Q: The target is 5-formyltetrahydrofolate cyclo-ligase from Flavobacterium: MRCTICLSKSRLRSNHNSIKMTDKNSLRALYKKKRLELTLAELTKANSRIFEQFQKIDFSECNLIHLYTPIAKWNEPDTVLLRDFLYAIGKRCATGIVVENSTEMQQVEIFHDTQFRKNNWDIPEPVEAKTIAVSEIDLVVVPLLCCDKEGNRVGYGKGFYDVFLRKCKPNVQAIGLSFFEPLREVISAEAHDVKLSGLLSPNQFYRF

The starting nanobody, numbered sequentially along its chain: EVQLVESGGGLVQAGGSLRLSCVASGITLETSIMAWYRQPPGNERDWVATIYYSGTWYADSVKGRFTVSRDNAKNTLYLQMNSLEPEDTATYYCWDATDHIWGQGTLVTVSS

Here is the predicted structure of the unmutated complex.
């Protein structure tokens, strides 16, 4: 092999080589694979444990919570139990609709009986929903592939949530959901990136 | 078929107490997120209290006065209402948030 050492060094030198932009693409590929390798039993257990952590959040100052609609074929952490719980404690919920040819999302209110239809990109979106102002949102549940212990995250690389979070009020809470623990290594951040306020994993709620 | 039937409403003097019941059939309350809502006359429904397994949550307006509980053997949800005030006058609804089913309501009137 021409460079077995180079491959080994590239893979084994994470402590001395901070994760960079190209490492973000490697992290995306790795965590997409790790997520898809989870069995139904592991997904069910992990989602249940994330929901247990979610129940411990103090929502007394939160009235409107944004939830992503999970894409089932990507094994995204479940948000349906979170939505039903939030409704059951008297909270309002919102979700985003992707604006065609844009990194923007229109925010709409959802209810327990809101109907969803897949758009041209196979993503579920509310059929008929009332638009809400981004400034009304108190907490955002953020989809991600992985994050570090400082709240930097790796998403799918399209920037929708960075654009969205920059438009939110300054004190919005941004809470990620992950089946995996935060990375030990720091993810490199761009100036326009928005950090998470915390992460819910099956094991605990991390505050950053 | 899921049904929720509330009972225990009525007329009570301010400072008094009532216990509401919600009997469920077609579901097991133990595994559902169960809530009480109330609709004051001429107003929207307001959240009152929620129970899920051992967890309980209360609206600020009722904390310390109301207690949500359940009896799994009777498949019945309860709302114990103490220190009632005229502002507590409403139709009270039981809600199964897991199955998205409402009860028909029971009227509570608190007289001054």
């Amino acid at each position: 092999m021409r460079c077995t050492i180079c491959l080994s060094k590239s893979r084994l030198r994470s402590n001395h080589n901070s994760i960079k932009m190209t490492d973000k693409n490697s992290l995306r590929a790795l965590y997409k694979k790790k997520r898809l390798e989870l069995t139904l039993a592991e997904l069910t257990k992990a989602n249940s444990r994330i929901f247990e952590q979610f129940q411990k959040i103090d929502f007394s100052e939160c009235n409107l919570i944004h939830l992503y609609t999970p894409i089932a074929k990507w094994n995204e952490p479940d948000t349906v139990l979170l939505r039903d719980f939030l409704y059951a404690i008297g909270k309002r919920c919102a979700t985003g609709i992707v604006v065609e040819n844009s990194t923007e999302m229109q925010q709409v209110e959802i209810f327990h009986d809101t109907q969803f239809r897949k758009n041209n990109w196979d993503i579920p979106e509310p059929v008929e929903a009332k638009t809400i102002a981004v400034s009304e949102i108190d907490l955002v549940v953020v989809p991600l592939l992985c994050c570090d212990k400082e709240g930097n995250r790796v998403g799918y690389g399209k920037g929708f949530y960075d654009v969205f979070l920059r438009k939110c009020k300054p004190n919005v809470q941004a809470i990620g959901l992950s089946f995996f623990e935060p990375l030990r290594e720091v993810i490199s951040a761009e100036a326009h990136d928005v950090k998470l306020s915390g992460l819910l994993s099956p094991n605990q709620f991390y505050r950053f | 078929e899921v049904q929720l039937v509330e009972s225990g409403g009525g007329l009570v003097q301010a400072g008094g107490s009532l216990r509401l019941s919600c009997v469920a059939s077609g579901i097991t309350l133990e595994t559902s997120i169960m809530a009480w809502y109330r609709q004051p006359p001429g107003n929207e429904r307001d959240w009152v209290a929620t129970i899920y397994y051992s967890g309980t949550w209360y609206a600020d307006s009722v904390k310390g006065r109301f207690t949500v509980s359940r009896d799994n053997a009777k498949n019945t949800l309860y709302l114990q209402m103490n220190s009632l005030e005229p502002e507590d006058t409403a139709t009270y609804y039981c809600w199964d948030a897991t199955d998205h089913i409402w009860g028909q309501g029971t009227l509570v009137t608190v007289s001054s």

A: All structures and binding outcomes here are computed predictions, not laboratory measurements.

Q: Is the nanobody with Y53G and H100N a predicted improvement over the start?

A: Yes, a large one, and it becomes the parent. Position 53 in CDR2 has no lasting target contact either way. In CDR3, H100 hydrogen-bonds to target D84, whereas N100 rests against target H112, which also gains a hydrogen bond from the binder's A97 backbone. That bond may help, but neither change can be credited alone.

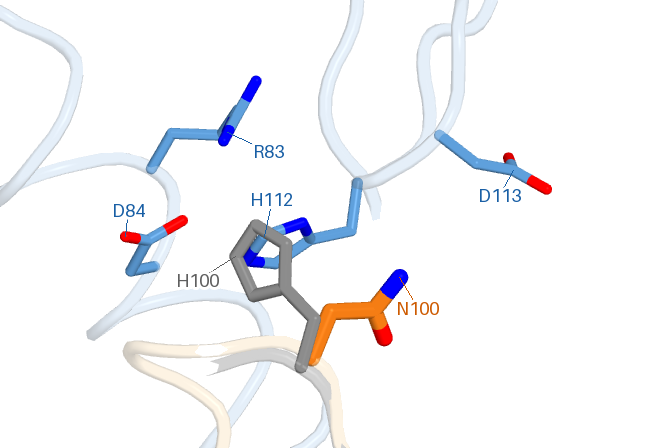
H100N near target D84 and H112, with the old side chain gray, the new one orange and target residues blue. These views use one predicted model apiece and draw its polar contacts as dashes; only those that persist from model to model count as bonds in the text.

Q: Do I33H and N100T sacrifice predicted binding strength?

A: Yes, heavily. No reliable binding arrangement emerges. In the parent, I33 in CDR1 lies against target D84, F85 and A88, and N100 against H112. A polar histidine may suit that largely hydrophobic helical patch poorly.

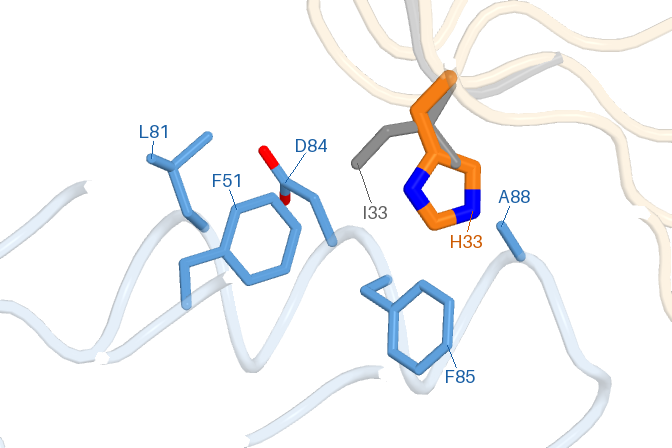
I33H overlaid on the parent's pose, near target D84, F85 and A88.

Q: How does A97Y with T98F stack up against the parent on modelled binding?

A: Far behind, with its placement uncertain. The parent's A97 touches target A88 besides bonding to H112, while T98 grazes D84 and H112. Two aromatic rings probably crowd this stretch of CDR3.

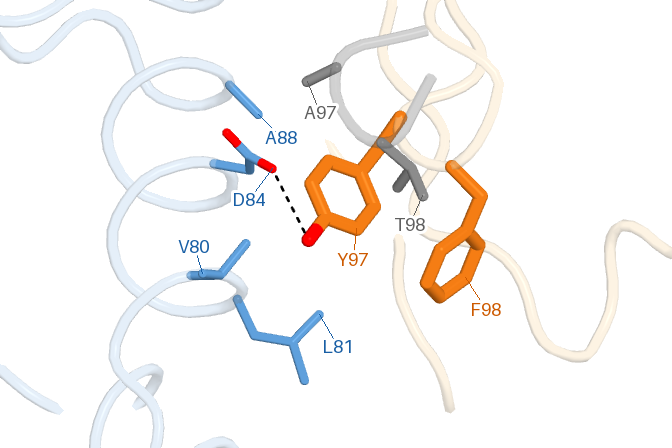
A97Y and T98F near target L81, D84 and A88.

Q: Is T50Y with T98K expected to improve binding?

A: No, it's a big step backward, and no convincing complex forms. T50 in CDR2 sits against target A88 and I89 and hydrogen-bonds to A88's backbone. Tyrosine may not fit there, though lysine replacing the lightly engaged T98 could contribute.

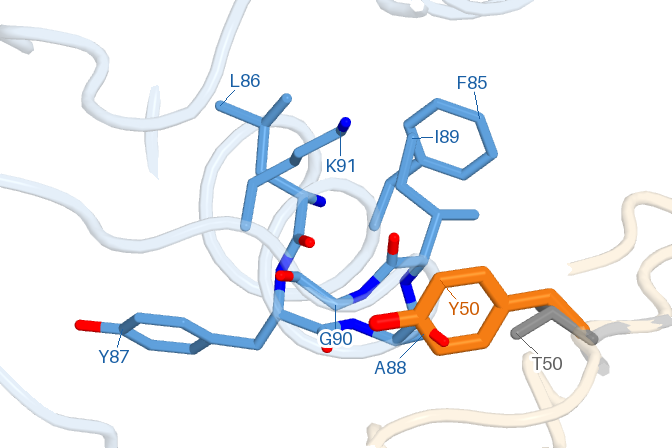
T50Y overlaid on the parent's pose, near target A88, I89 and G90.

Q: Do D99K and N100D cost any predicted strength?

A: No, strength is about preserved, and the parent stays. K99 drops D99's faint contact with target H112, while D100 leans on H112 as N100 does. This edge of CDR3 seems to tolerate rearranged charges.

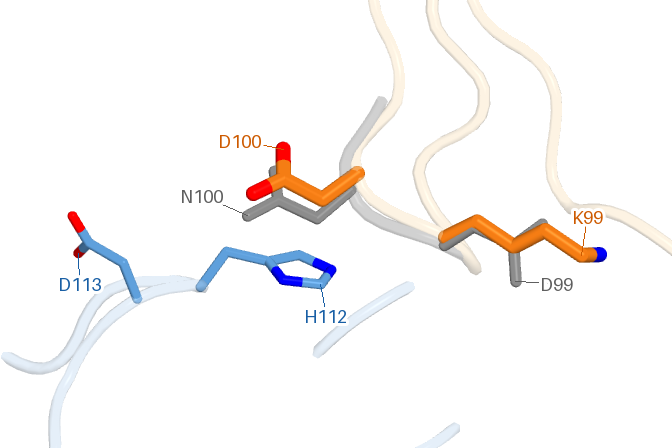
N100D and D99K near target H112 and D113.

Q: Where does A97D with D99T stand on predicted binding?

A: Far behind the parent, without a dependable pose. Position 99 only brushes target H112 and has just accepted lysine, so suspicion falls on D97, which would put a negative charge against target A88 and near the acidic D84.

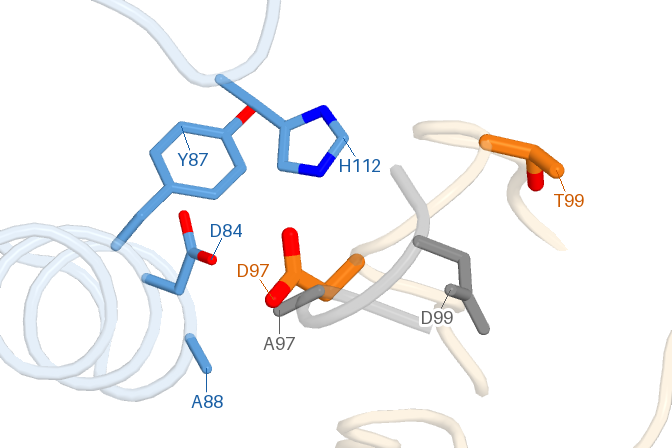
A97D and D99T near target D84, A88 and H112.

Q: Does T98A with N100S improve modelled binding?

A: No, it's a step backward. A98 still grazes target D84 and H112, and S100 still meets H112. But binder A35 and A97 both lose target A88, with A97 now touching D84, suggesting that the smaller side chains let the interface shift.

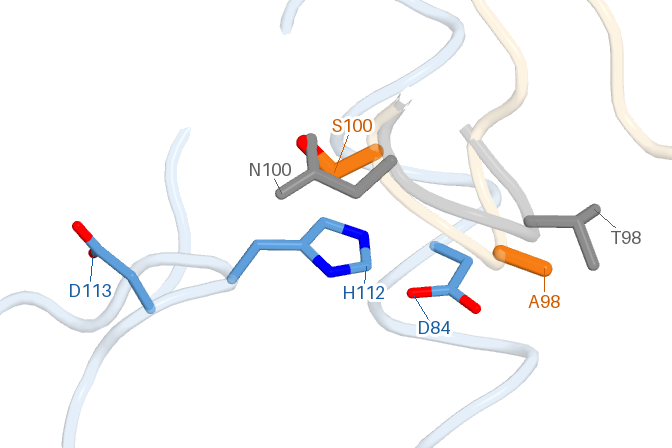
N100S and T98A near target D84 and H112.

Q: Do S32K and G55N sacrifice predicted strength?

A: No, strength improves, making this the new parent. Position 32 in CDR1 has no lasting contact before or after. In CDR2, N55 hydrogen-bonds to target Q55 where glycine made no steady contact, and framework Y37 gains a bond to target G90's backbone. Pairing two amides plausibly helps, though K32's share is unknown.

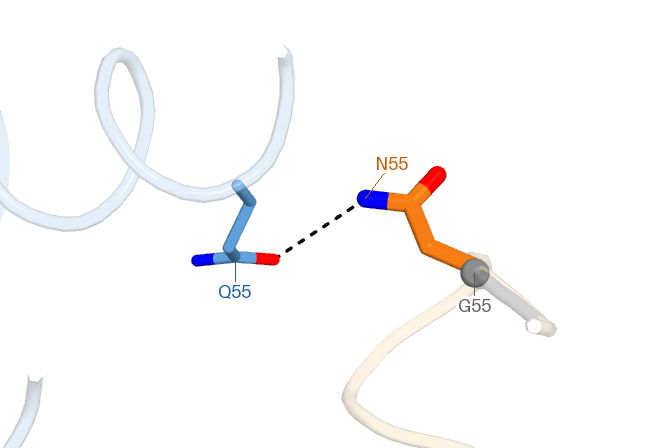
G55N beside target Q55.

Q: How does Y52F with N100H stack up in the predictions?

A: Behind the parent. F52 in CDR2 keeps tyrosine's contacts with target F51 and Q55, and H100 still touches target H112. However, H112 loses both its contact with binder W95 and its bond to A97's backbone, so histidine may unsettle CDR3.

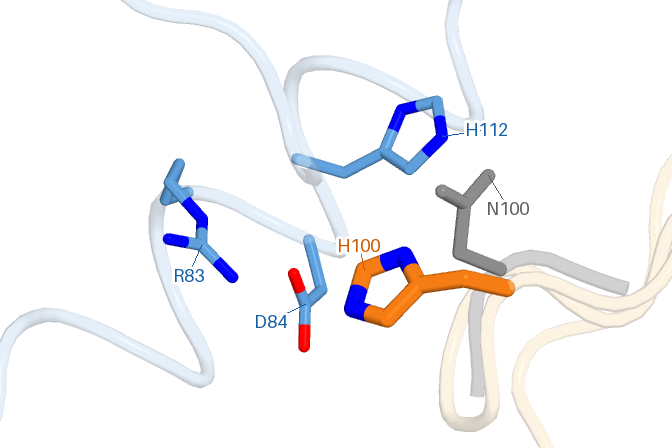
N100H near target D84 and H112.

Q: Is I33L with N55F a predicted improvement?

A: No, it's a large step backward. I33 touches target F51, D84 and F85 in this parent; leucine, branched differently, exchanges F51 for A88. F55 cannot make asparagine's hydrogen bond and only skims target Q55. Either loss could matter.

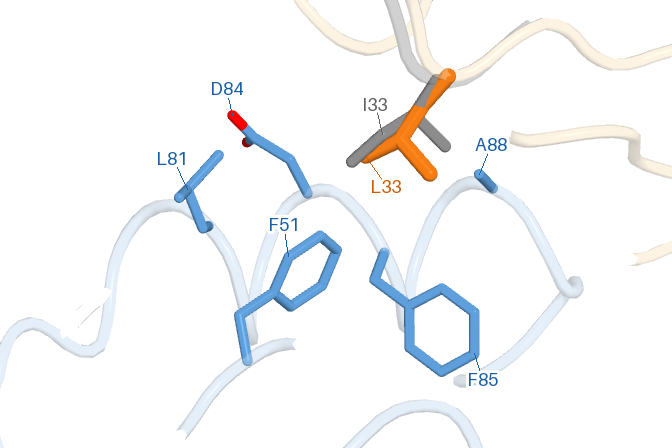
I33L near target F51, D84, F85 and A88.

Q: Do G53Y and N100H give up expected strength?

A: Yes, a great deal. These restore the starting residues. Y53 makes no lasting contact and H100 stays against target H112, but the binder loses Y37's bond to G90 and A97's to H112. The A97 bond is missing from every design with H100, which implicates histidine without clearing Y53.

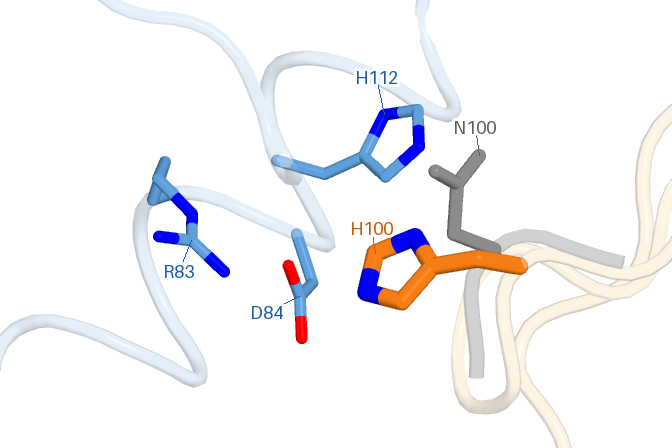
N100H near target R83, D84 and H112.

Q: How does T50I with Y52I compare on modelled binding?

A: Far behind the parent, with no trustworthy placement. Isoleucine at 50 is bulkier and lacks threonine's hydroxyl for bonding to target A88. At 52 it removes the ring that lies against target F51 and Q55.

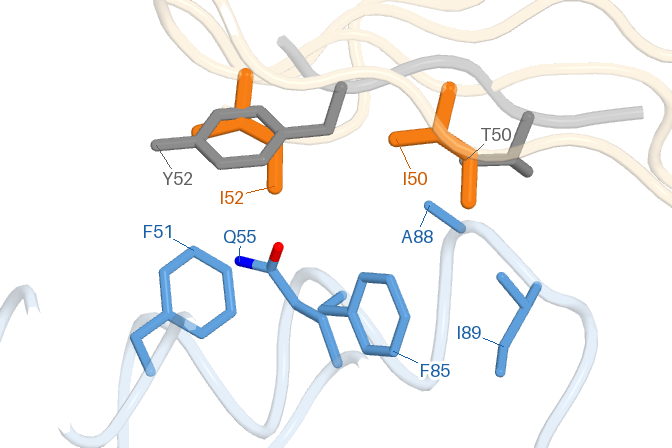
T50I and Y52I near target F51, Q55, A88 and I89.

Q: Is A35P with N55H expected to bind better?

A: No, much worse. P35 in CDR1 touches target A88 as alanine does, but H55 only brushes target Q55, losing the hydrogen bond. Binder W95 also loses A88, and Y37 its bond to G90. Proline may distort the strand supporting these contacts.

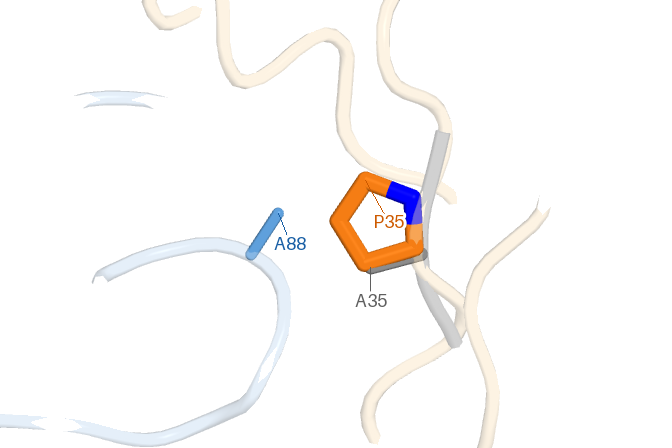
A35P beside target A88.

Q: Do A35Q and T98A sacrifice predicted strength?

A: Yes, severely, and the pose becomes uncertain. A35 meets target A88 directly, probably leaving little room for a long polar glutamine. T98A, which trims a side chain grazing target D84 and H112, also appeared in an earlier setback and may share the blame.

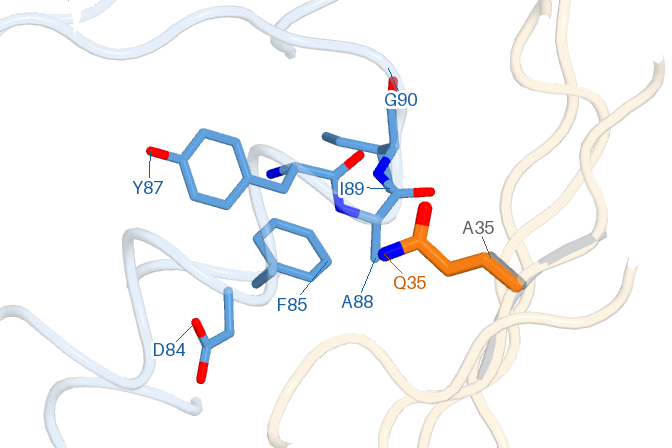
A35Q overlaid on the parent's pose, near target Y87, A88 and I89.

Q: How does T50L with Y52N stack up on predicted binding?

A: Far behind the parent, again without a credible complex. As with the isoleucine pair, a larger side chain faces target A88 and I89 while the ring against F51 and Q55 disappears. The two effects can't be separated.

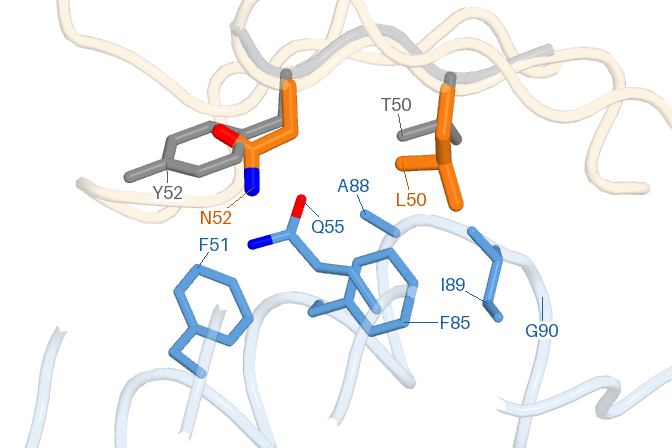
T50L and Y52N overlaid on the parent's pose, near target F51, Q55, A88 and I89.

Q: Is W57L with A97Q a modelled improvement?

A: No, it's a major step backward, with no settled pose. W57 in CDR2 spans target Q55, F85 and I89, a surface leucine probably cannot cover. Glutamine also enlarges position 97, which sits close to target A88 and H112.

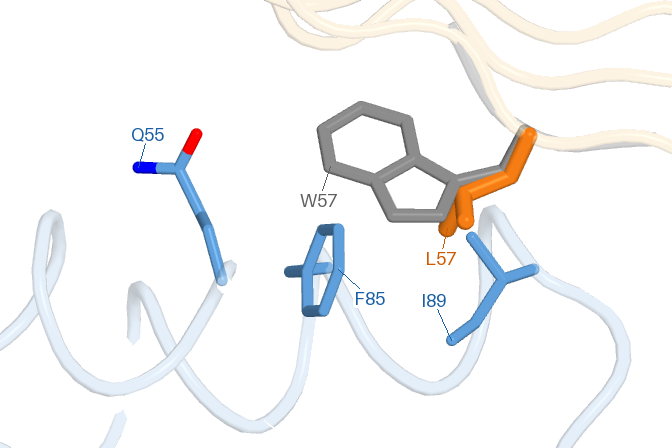
W57L overlaid on the parent's pose, near target Q55, F85 and I89.

Q: Do T50A and T98N sacrifice expected strength?

A: No, strength improves, and this becomes the parent. N98 hydrogen-bonds to target D84, which threonine only grazed. A50 still touches target A88 but gives up the bond to its backbone and the I89 contact, and Y37 loses its G90 bond. Those contacts are evidently dispensable here; the new bond or an easier fit at 50 may compensate.

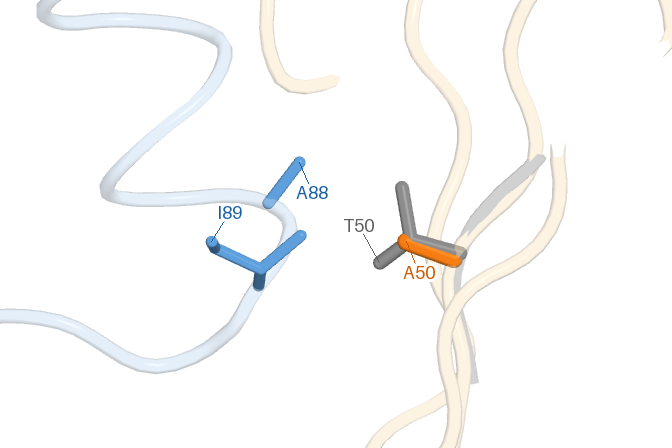
T50A near target A88 and I89.

Q: Where does I33V with Y52D land on predicted binding?

A: Far behind the parent. V33 keeps target F85 and A88 but loses F51 and D84. D52 hydrogen-bonds to target Q55, yet it also loses F51, and binder N55 loses its own bond to Q55. Uncovering the hydrophobic F51 is a likely cost.

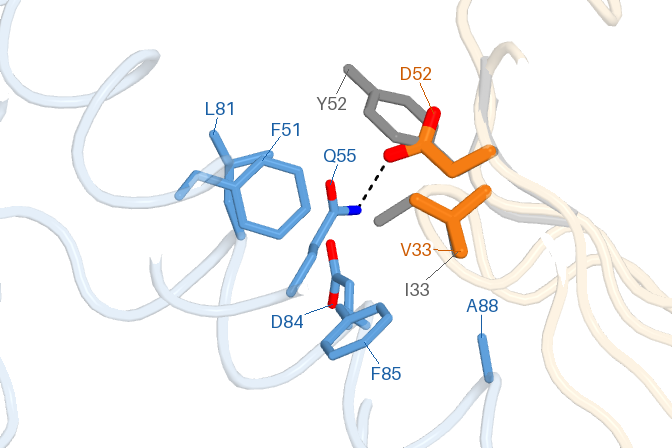
I33V and Y52D near target F51, Q55, D84 and F85.

Q: Which design comes out best overall?

A: The one carrying S32K, T50A, Y53G, G55N, T98N and H100N. It is predicted to bind far better than the start, with a confidently modelled interface.

Its sequence is: EVQLVESGGGLVQAGGSLRLSCVASGITLETKIMAWYRQPPGNERDWVAAIYGSNTWYADSVKGRFTVSRDNAKNTLYLQMNSLEPEDTATYYCWDANDNIWGQGTLVTVSS

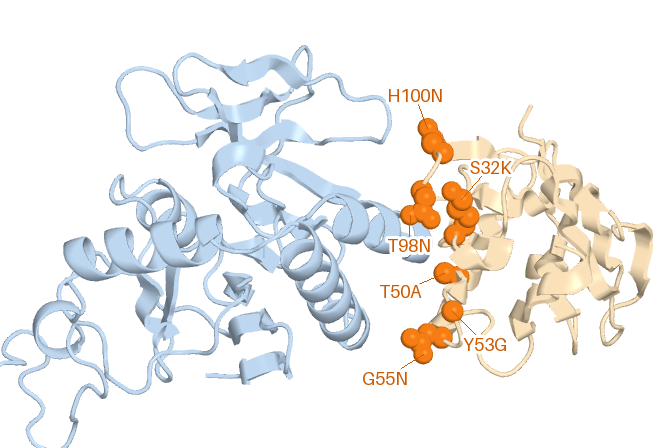
The final complex, with the target pale blue, the binder pale orange and side chains that differ from the start as orange spheres.

Q: What does this target want from a binder?

A: The predictions favor hydrophobic cover over its helical face: binder I33 against F51 and F85, Y52 against F51 and Q55, and W57 across Q55, F85 and I89. Framework W47 covers target A88, I89 and G90, and W95 meets Y87, A88 and H112. W47 and Y37 also hydrogen-bond to the target backbone at A88 and Y87.

Around target A88, they favor small side chains, with alanine at binder 35, 50 and 97. At the edges they favor asparagines: N55 bonding to target Q55, N98 bonding to D84, and N100 resting on H112, which bonds to A97's backbone.

They disfavor bulk around A88, removing the rings at binder 52 or 57, replacing I33, and putting rings at 55 or histidine at 100. Because every round pairs two changes, these preferences for individual positions remain inferences.